# A nanobody interface with holo-[acyl-carrier-protein] synthase

The starting design is a 120-residue nanobody that sits against a largely helical surface of holo-[acyl-carrier-protein] synthase from Eubacteriales. All structures, and all gains, losses and neutral effects, are computed rather than measured.

Target sequence: MIYGIGVDMVDISEFENLVKKLGKCFIEATFTKKEVELSVQHPEPIRFLAERFAVKEAVFKAIAHHTKAKTFDFRIVETLDDEARKPYVSINDSFKLIVEEAGICSIMVSLAKEKDYTIAFVIAQGA

Starting design: QVQLQESGGGLVQAGGSLRLSCAASGSDLSDYIVDWDRQAPGKQRELVATILGFSSKVYADSVKGRFTISRDNAKNTVYLQMNSLKPEDTAVYYCNAHNISRAGPGSDYWGQGTQVTVSS

Co-folded model of the target and the binder:
């Protein structure tokens, strides 16, 4: 059963401006060490992080009505690559608690890429 | 176009508290990343606190544990609660809004600032 859908769009140049303004503090507060490590391996690290930022926003939008949490640490929503280099939302220890509370059994993600922006689309499914 | 108006500044003794408000008109702040920045005389503007997305919060190390940023979407207002104030917190405090999570051009809007003065 689909429990929620989330969509978010990020302007790459505006994301880059935000990173320049807020610096390392923003990166460390928003992204996991694994996400940062993956970004430095990517030919366009800023675009890579902007995509993960859009996923974090889209996930929250998809699940907000199924959880009691009023605030989210962005690092709870971690997006990694599988062996085929496809993005997936990791169910780490912190996120597992939220997912179980909400009765969600899977989070599906798709990214659309354009020159100037990226779109994240998320489906949250339950049993 | 967004218009931002800061308020709540003033003179306070060290150890005191103030709450700054950033009220918006022309657009819904819930769609924006909102910062509080400050600028002391003769120094560069520096980040104090940011509220991101729905509720993620970032603080400068110098204010962590003392300042709290919050958002009231019903009032279209972002707040900065400043506790345990120190003389080095003396500055003009500015509200800034960014819109990077929506279709369309991003924008960078600033308020005119509110003076905070902390006396020893």

Numbering is sequential along each chain. In the binder's CDR2, Leu52 and Phe54 meet an aromatic patch formed by target Phe26, Phe60 and Phe74. In CDR3, Ile100 lies among target Glu14, Phe15, Leu18 and Phe53 and shares a backbone hydrogen bond with target Asp11. Binder Asp35 and Asp37 form salt bridges with target Lys21.

## CDR2 and the target loop around Phe72

The first design carries S55A/S107K. Binder Ser55 rests on target Thr71 and hydrogen-bonds to the backbone of target Phe72, while Ser107 in CDR3 grazes target Glu14. Predicted affinity is essentially unchanged, so the starting design remains the running best. Neither new residue finds a steady partner, and the contacts do not explain why losing several hydrogen bonds costs so little.

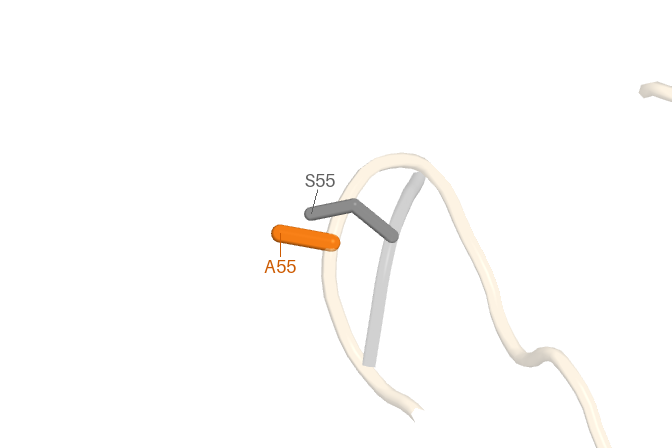
S55A, with no target residue near enough to draw; close-ups show old side chains in gray, new ones in orange and target residues in blue. The close-ups each come from a single predicted structure, whose polar contacts are dashed; the description keeps to bonds found in a majority of the models.

S56Q/V58L replaces a serine bonded to the backbone of target Phe74 and a valine touching target Cys25. The pair is predicted to stabilize the complex and is carried forward. Gln56 bonds to the backbones of both target Ala29 and Phe74, and Leu58 reaches target Phe26. Longer side chains probably span the gap better, although their contributions cannot be separated.

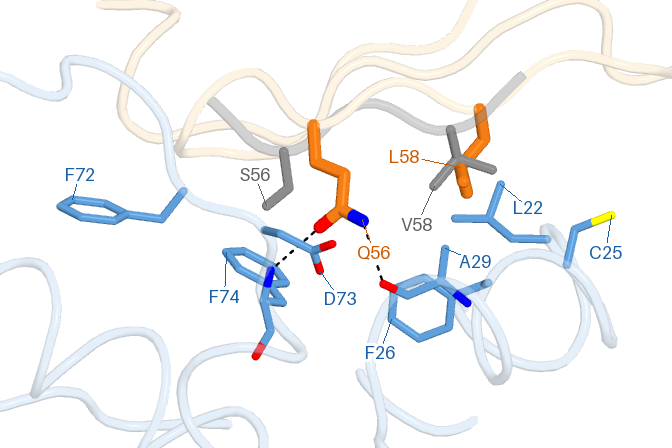
S56Q/V58L with target Cys25, Phe26, Ala29 and Phe74.

S55N changes the serine lying against target Thr71. Predicted binding is stronger, and this design becomes the running best. Asn55 keeps that contact, while binder Phe54 gains a backbone hydrogen bond with target Phe72, suggesting that asparagine helps shape the loop.

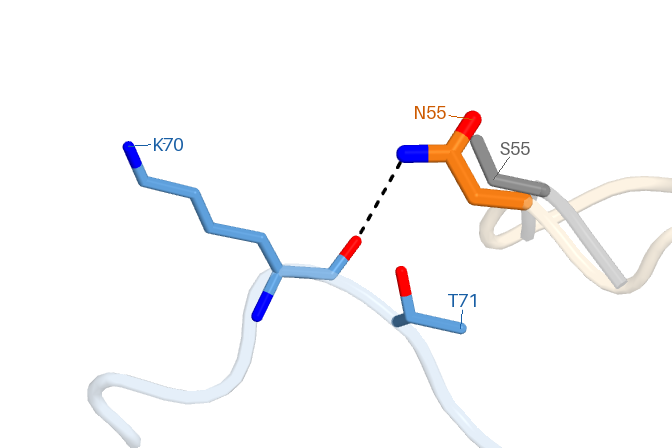
S55N beside target Lys70 and Thr71.

N55F puts an aromatic ring at the same site by target Thr71. It is computed to be highly unfavorable, so Asn55 stays. Phe55 touches target Lys70, Thr71 and Phe72, but binder Phe54 loses its backbone bond and its contact with target Lys61. The added bulk seems to displace its neighbor.

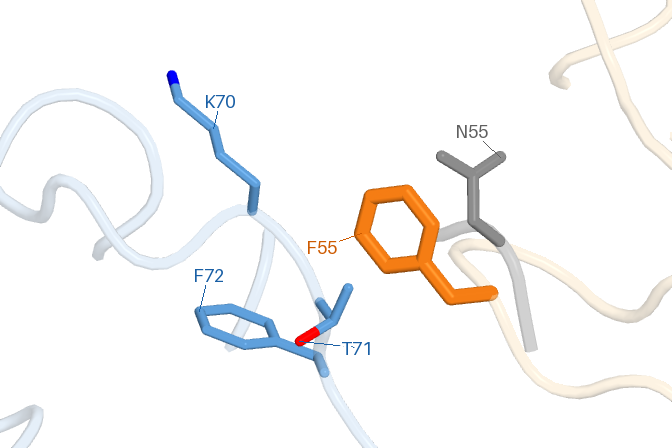
N55F with target Lys70, Thr71 and Phe72.

Q56P replaces the glutamine that touches target Phe74 and bonds to its backbone. Predicted affinity is much lower, and the mutation is dropped. Pro56 still touches that residue, but proline cannot donate a hydrogen bond and may also strain the loop.

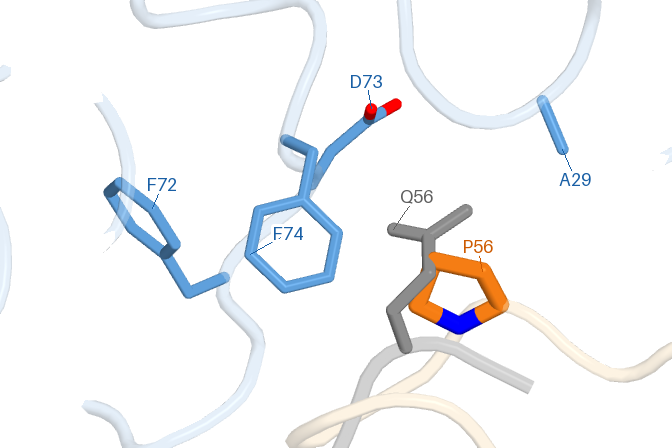
Q56P near target Ala29, Asp73 and Phe74.

## CDR3 at the target strand, with changes in CDR2

Q56N/R102G/A103P shortens the same glutamine and replaces two CDR3 residues that only brush target Asp11 and Glu14. The combination is predicted to destabilize the complex greatly and is discarded. Gly102 and Pro103 both engage target Met9, but Asn56 bonds to the backbone of target Ala29 and leaves target Phe74. That loss, or proline's rigidity, may be responsible.

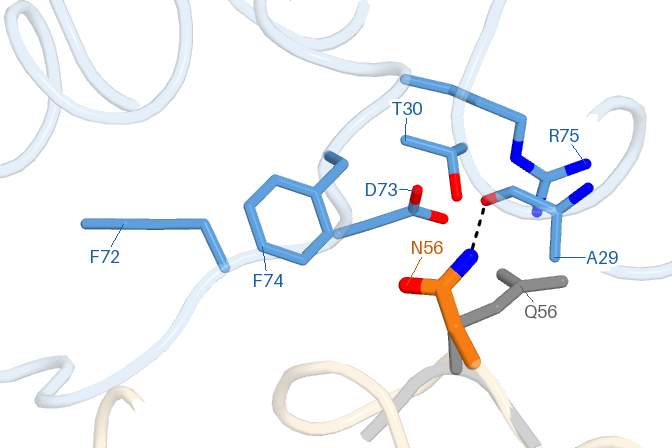
Q56N with target Ala29, Thr30 and Phe74.

In N96L/S101T/R102L, the outgoing Asn96 hydrogen-bonds to target Lys21, Ser101 bonds to the backbone of target Met9, and Arg102 makes little contact. Predicted binding is far weaker, leaving the running best unchanged. Both bonds disappear, and binder Asp108 lies near the like charge of target Glu14. Lost polar pairing and repulsion plausibly both contribute.

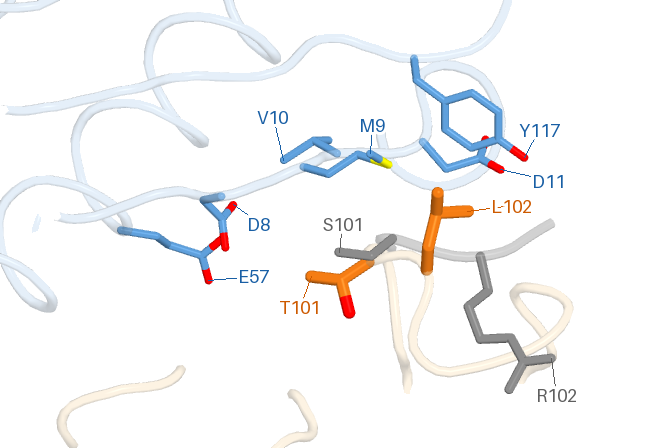
S101T/R102L with target Asp8, Met9, Asp11 and Glu57.

Q56N/R102A/A103I again alters the glutamine at target Phe74 and the loose pair near target Asp11. It is computed to be unfavorable and is not kept. Ala102 and Ile103 lie against target Met9, yet Asn56 makes no hydrogen bond to the target. Asparagine may be too short here, though neither design containing it tests it alone.

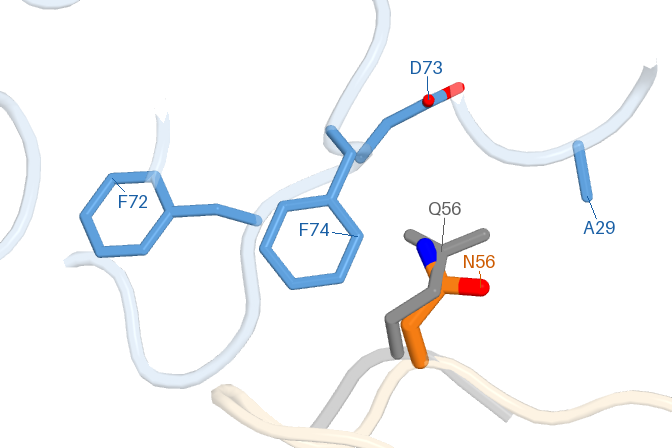
Q56N beside target Ala29, Asp73 and Phe74.

G53P/A103W/S107G changes three lightly engaged binder residues: Gly53 near target Phe74, and Ala103 and Ser107 near target Glu14. Predicted affinity is higher, and all three mutations are retained. Trp103 rests on target Met9, while Pro53 and Gly107 remain peripheral. The indole may bury nonpolar surface and proline may steady CDR2, but no single mutation can be credited.

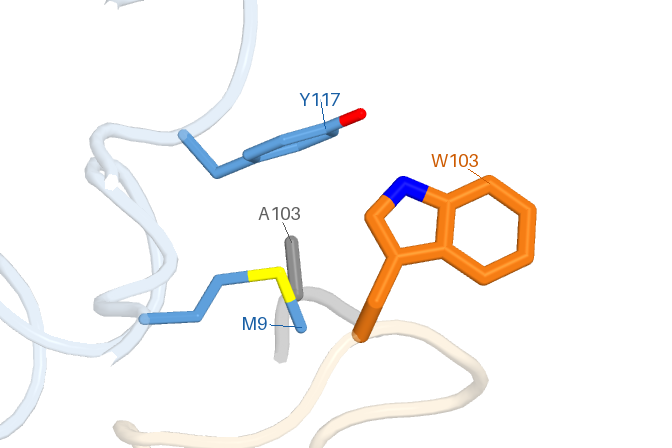
A103W with target Met9 and Tyr117.

## The helical face and its margins

L52I moves the branch point of the leucine touching target Phe26 and Phe74. Predicted binding is much weaker, so leucine stays. Ile52 keeps both partners, but other contacts vanish, including binder Ile100 with target Leu18. Branching nearer the backbone may shift the surrounding packing.

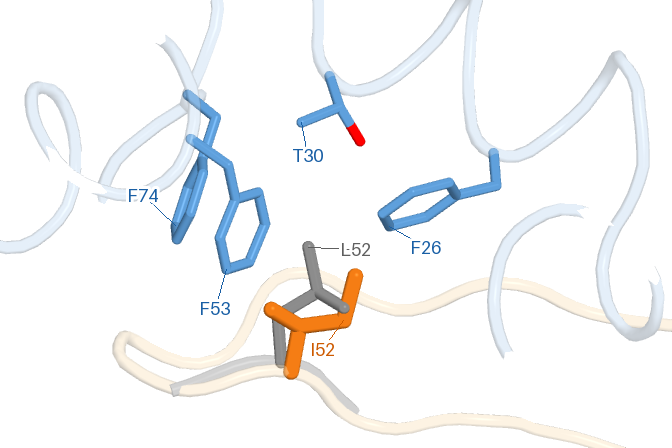
L52I among target Phe26, Phe53 and Phe74.

I33T alters the CDR1 residue lying against target Leu18 and Phe53. It is computed to be strongly unfavorable and is set aside. Thr33 scarcely reaches target Leu18, which also loses contact with binder Ile100. New CDR3 hydrogen bonds apparently cannot replace this hydrophobic cover.

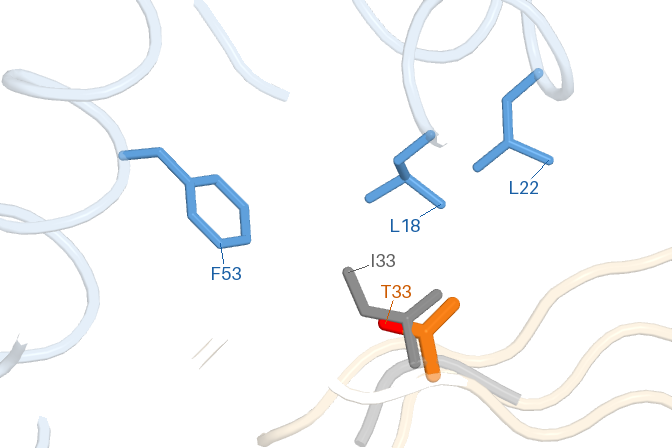
I33T with target Leu18, Leu22 and Phe53.

S101R replaces a serine that now only skims target Met9. The computed effect is neutral, and serine is retained. Arg101 forms salt bridges with target Asp8 and Glu57, but the cost of desolvating and ordering these charges may cancel the gain.

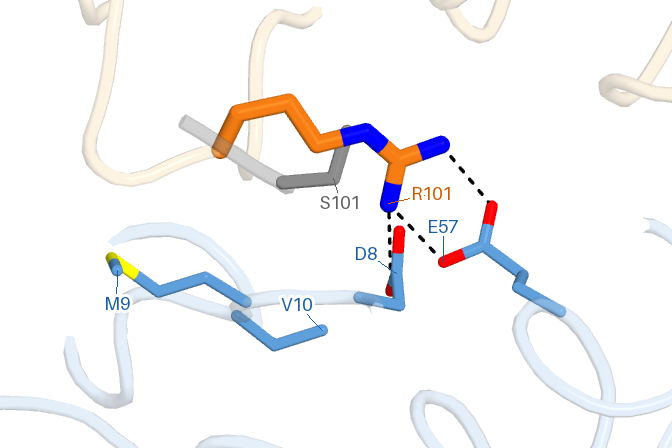
S101R with target Asp8, Met9 and Glu57.

L58G removes the side chain resting on target Phe26 and Ala29. It is predicted to destabilize the complex severely and is rejected. Gly58 makes almost no contact, and binder Phe54 and Gln56 lose their hydrogen bonds to the target backbone. Leucine therefore appears to brace much of CDR2.

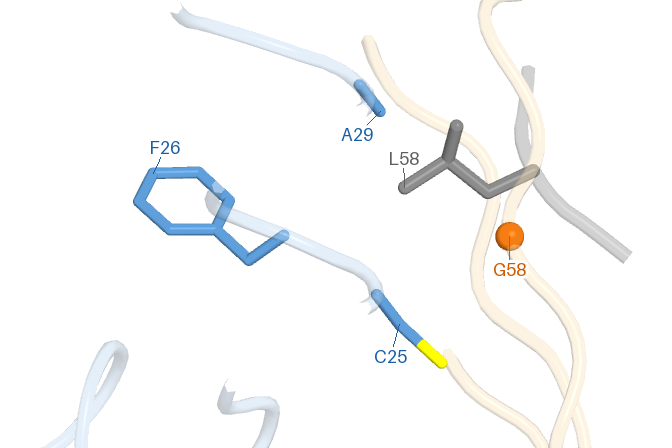
L58G near target Cys25, Phe26 and Ala29.

R102G, this time alone, removes an arginine in marginal contact with target Met9. Predicted binding is stronger, giving a new running best. Gly102 only brushes target Met9, Asp11 and Tyr117, so the contacts do not explain the gain; greater backbone freedom is one possibility.

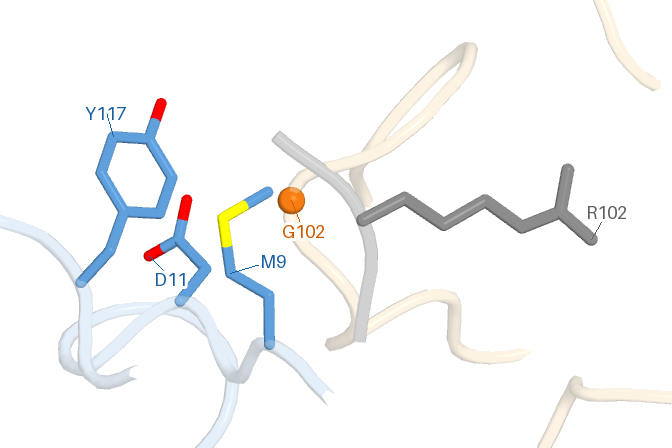
R102G with target Met9, Asp11 and Tyr117.

## The pocket around binder Phe54

F54L replaces the ring surrounded by target Glu57, Phe60, Lys61, Phe72 and Phe74. Predicted affinity is far lower, and phenylalanine is kept. Leu54 preserves the backbone bond and the aromatic partners but misses target Glu57 and Lys61, suggesting that it underfills the pocket.

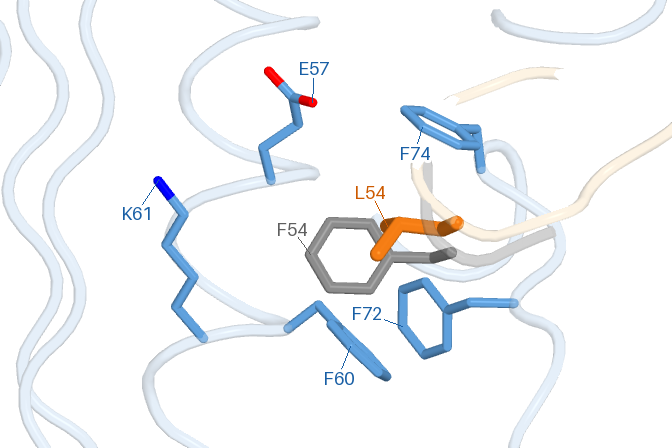
F54L with target Glu57, Phe60, Lys61, Phe72 and Phe74.

F54S exchanges that ring for a small polar group. The mutation is computed to be very unfavorable and is dropped. Ser54 bonds to the backbone of target Phe72 but loses target Glu57, Phe60 and Lys61, consistent with a need for nonpolar volume.

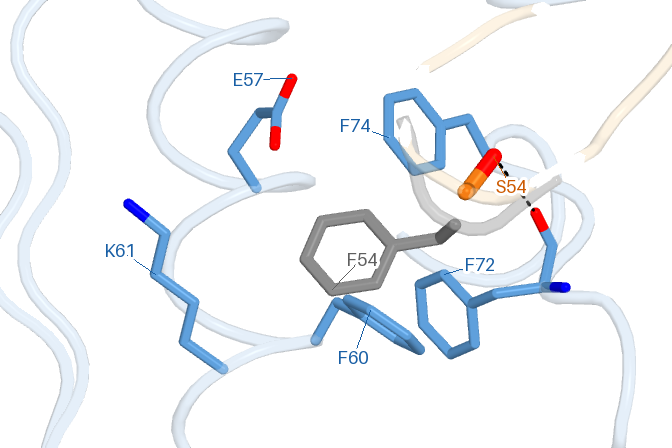
F54S with target Glu57, Phe60, Lys61, Phe72 and Phe74.

L52F/F54E/N55K changes the pocket residue, the leucine on target Phe26 and Phe74, and the asparagine on target Thr71. Predicted binding is much weaker, so the running best stands. Phe52 adds target Phe53 and Lys55 keeps target Thr71, but Glu54 retains only target Phe60. A carboxylate in this aromatic pocket is a likely cost, though it is not tested alone.

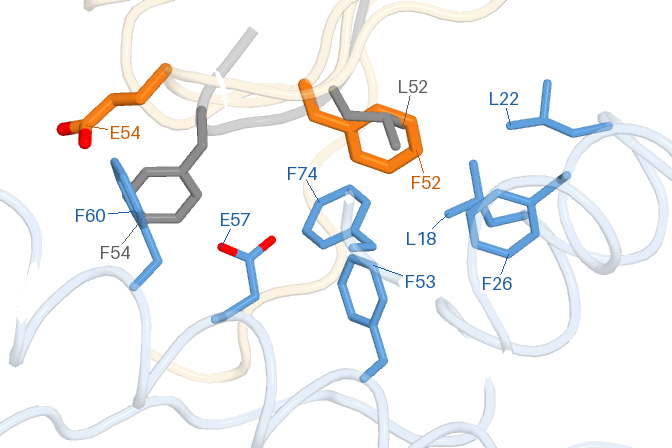
L52F/F54E with target Phe26, Phe53, Glu57, Phe60 and Phe74.

## What the target asks of a binder

The best design overall carries G53P/S55N/S56Q/V58L/R102G/A103W/S107G, and its predicted affinity is far higher than that of the starting design.

Final design: QVQLQESGGGLVQAGGSLRLSCAASGSDLSDYIVDWDRQAPGKQRELVATILPFNQKLYADSVKGRFTISRDNAKNTVYLQMNSLKPEDTAVYYCNAHNISGWGPGGDYWGQGTQVTVSS

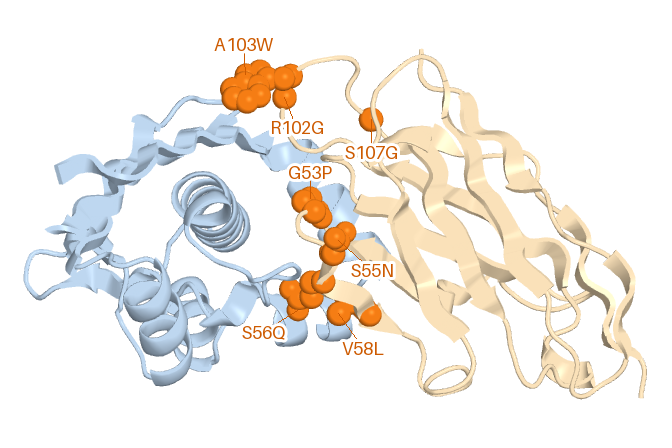
The final complex, with the target pale blue, the binder pale orange and side chains that differ from the start as orange spheres.

The predictions favor a closely fitted hydrophobic core on the binder: Phe54 in the aromatic pocket, Leu52 and Leu58 against target Phe26, and Ile33 on target Leu18. Around it they favor Asn55 and Gln56, which accompany hydrogen bonding between CDR2 and the target backbone. In CDR3 they favor glycine over arginine at 102 and, as part of a group with Pro53 and Gly107, Trp103 on target Met9. Binder Ile100 and the aspartates paired with target Lys21 also remain in the interface, though they are never mutated.

The predictions argue against shrinking the core side chains, making them polar or shifting the branch at 52, and against phenylalanine at 55 or proline at 56. Extra peripheral contacts, even salt bridges, do not by themselves ensure higher predicted affinity.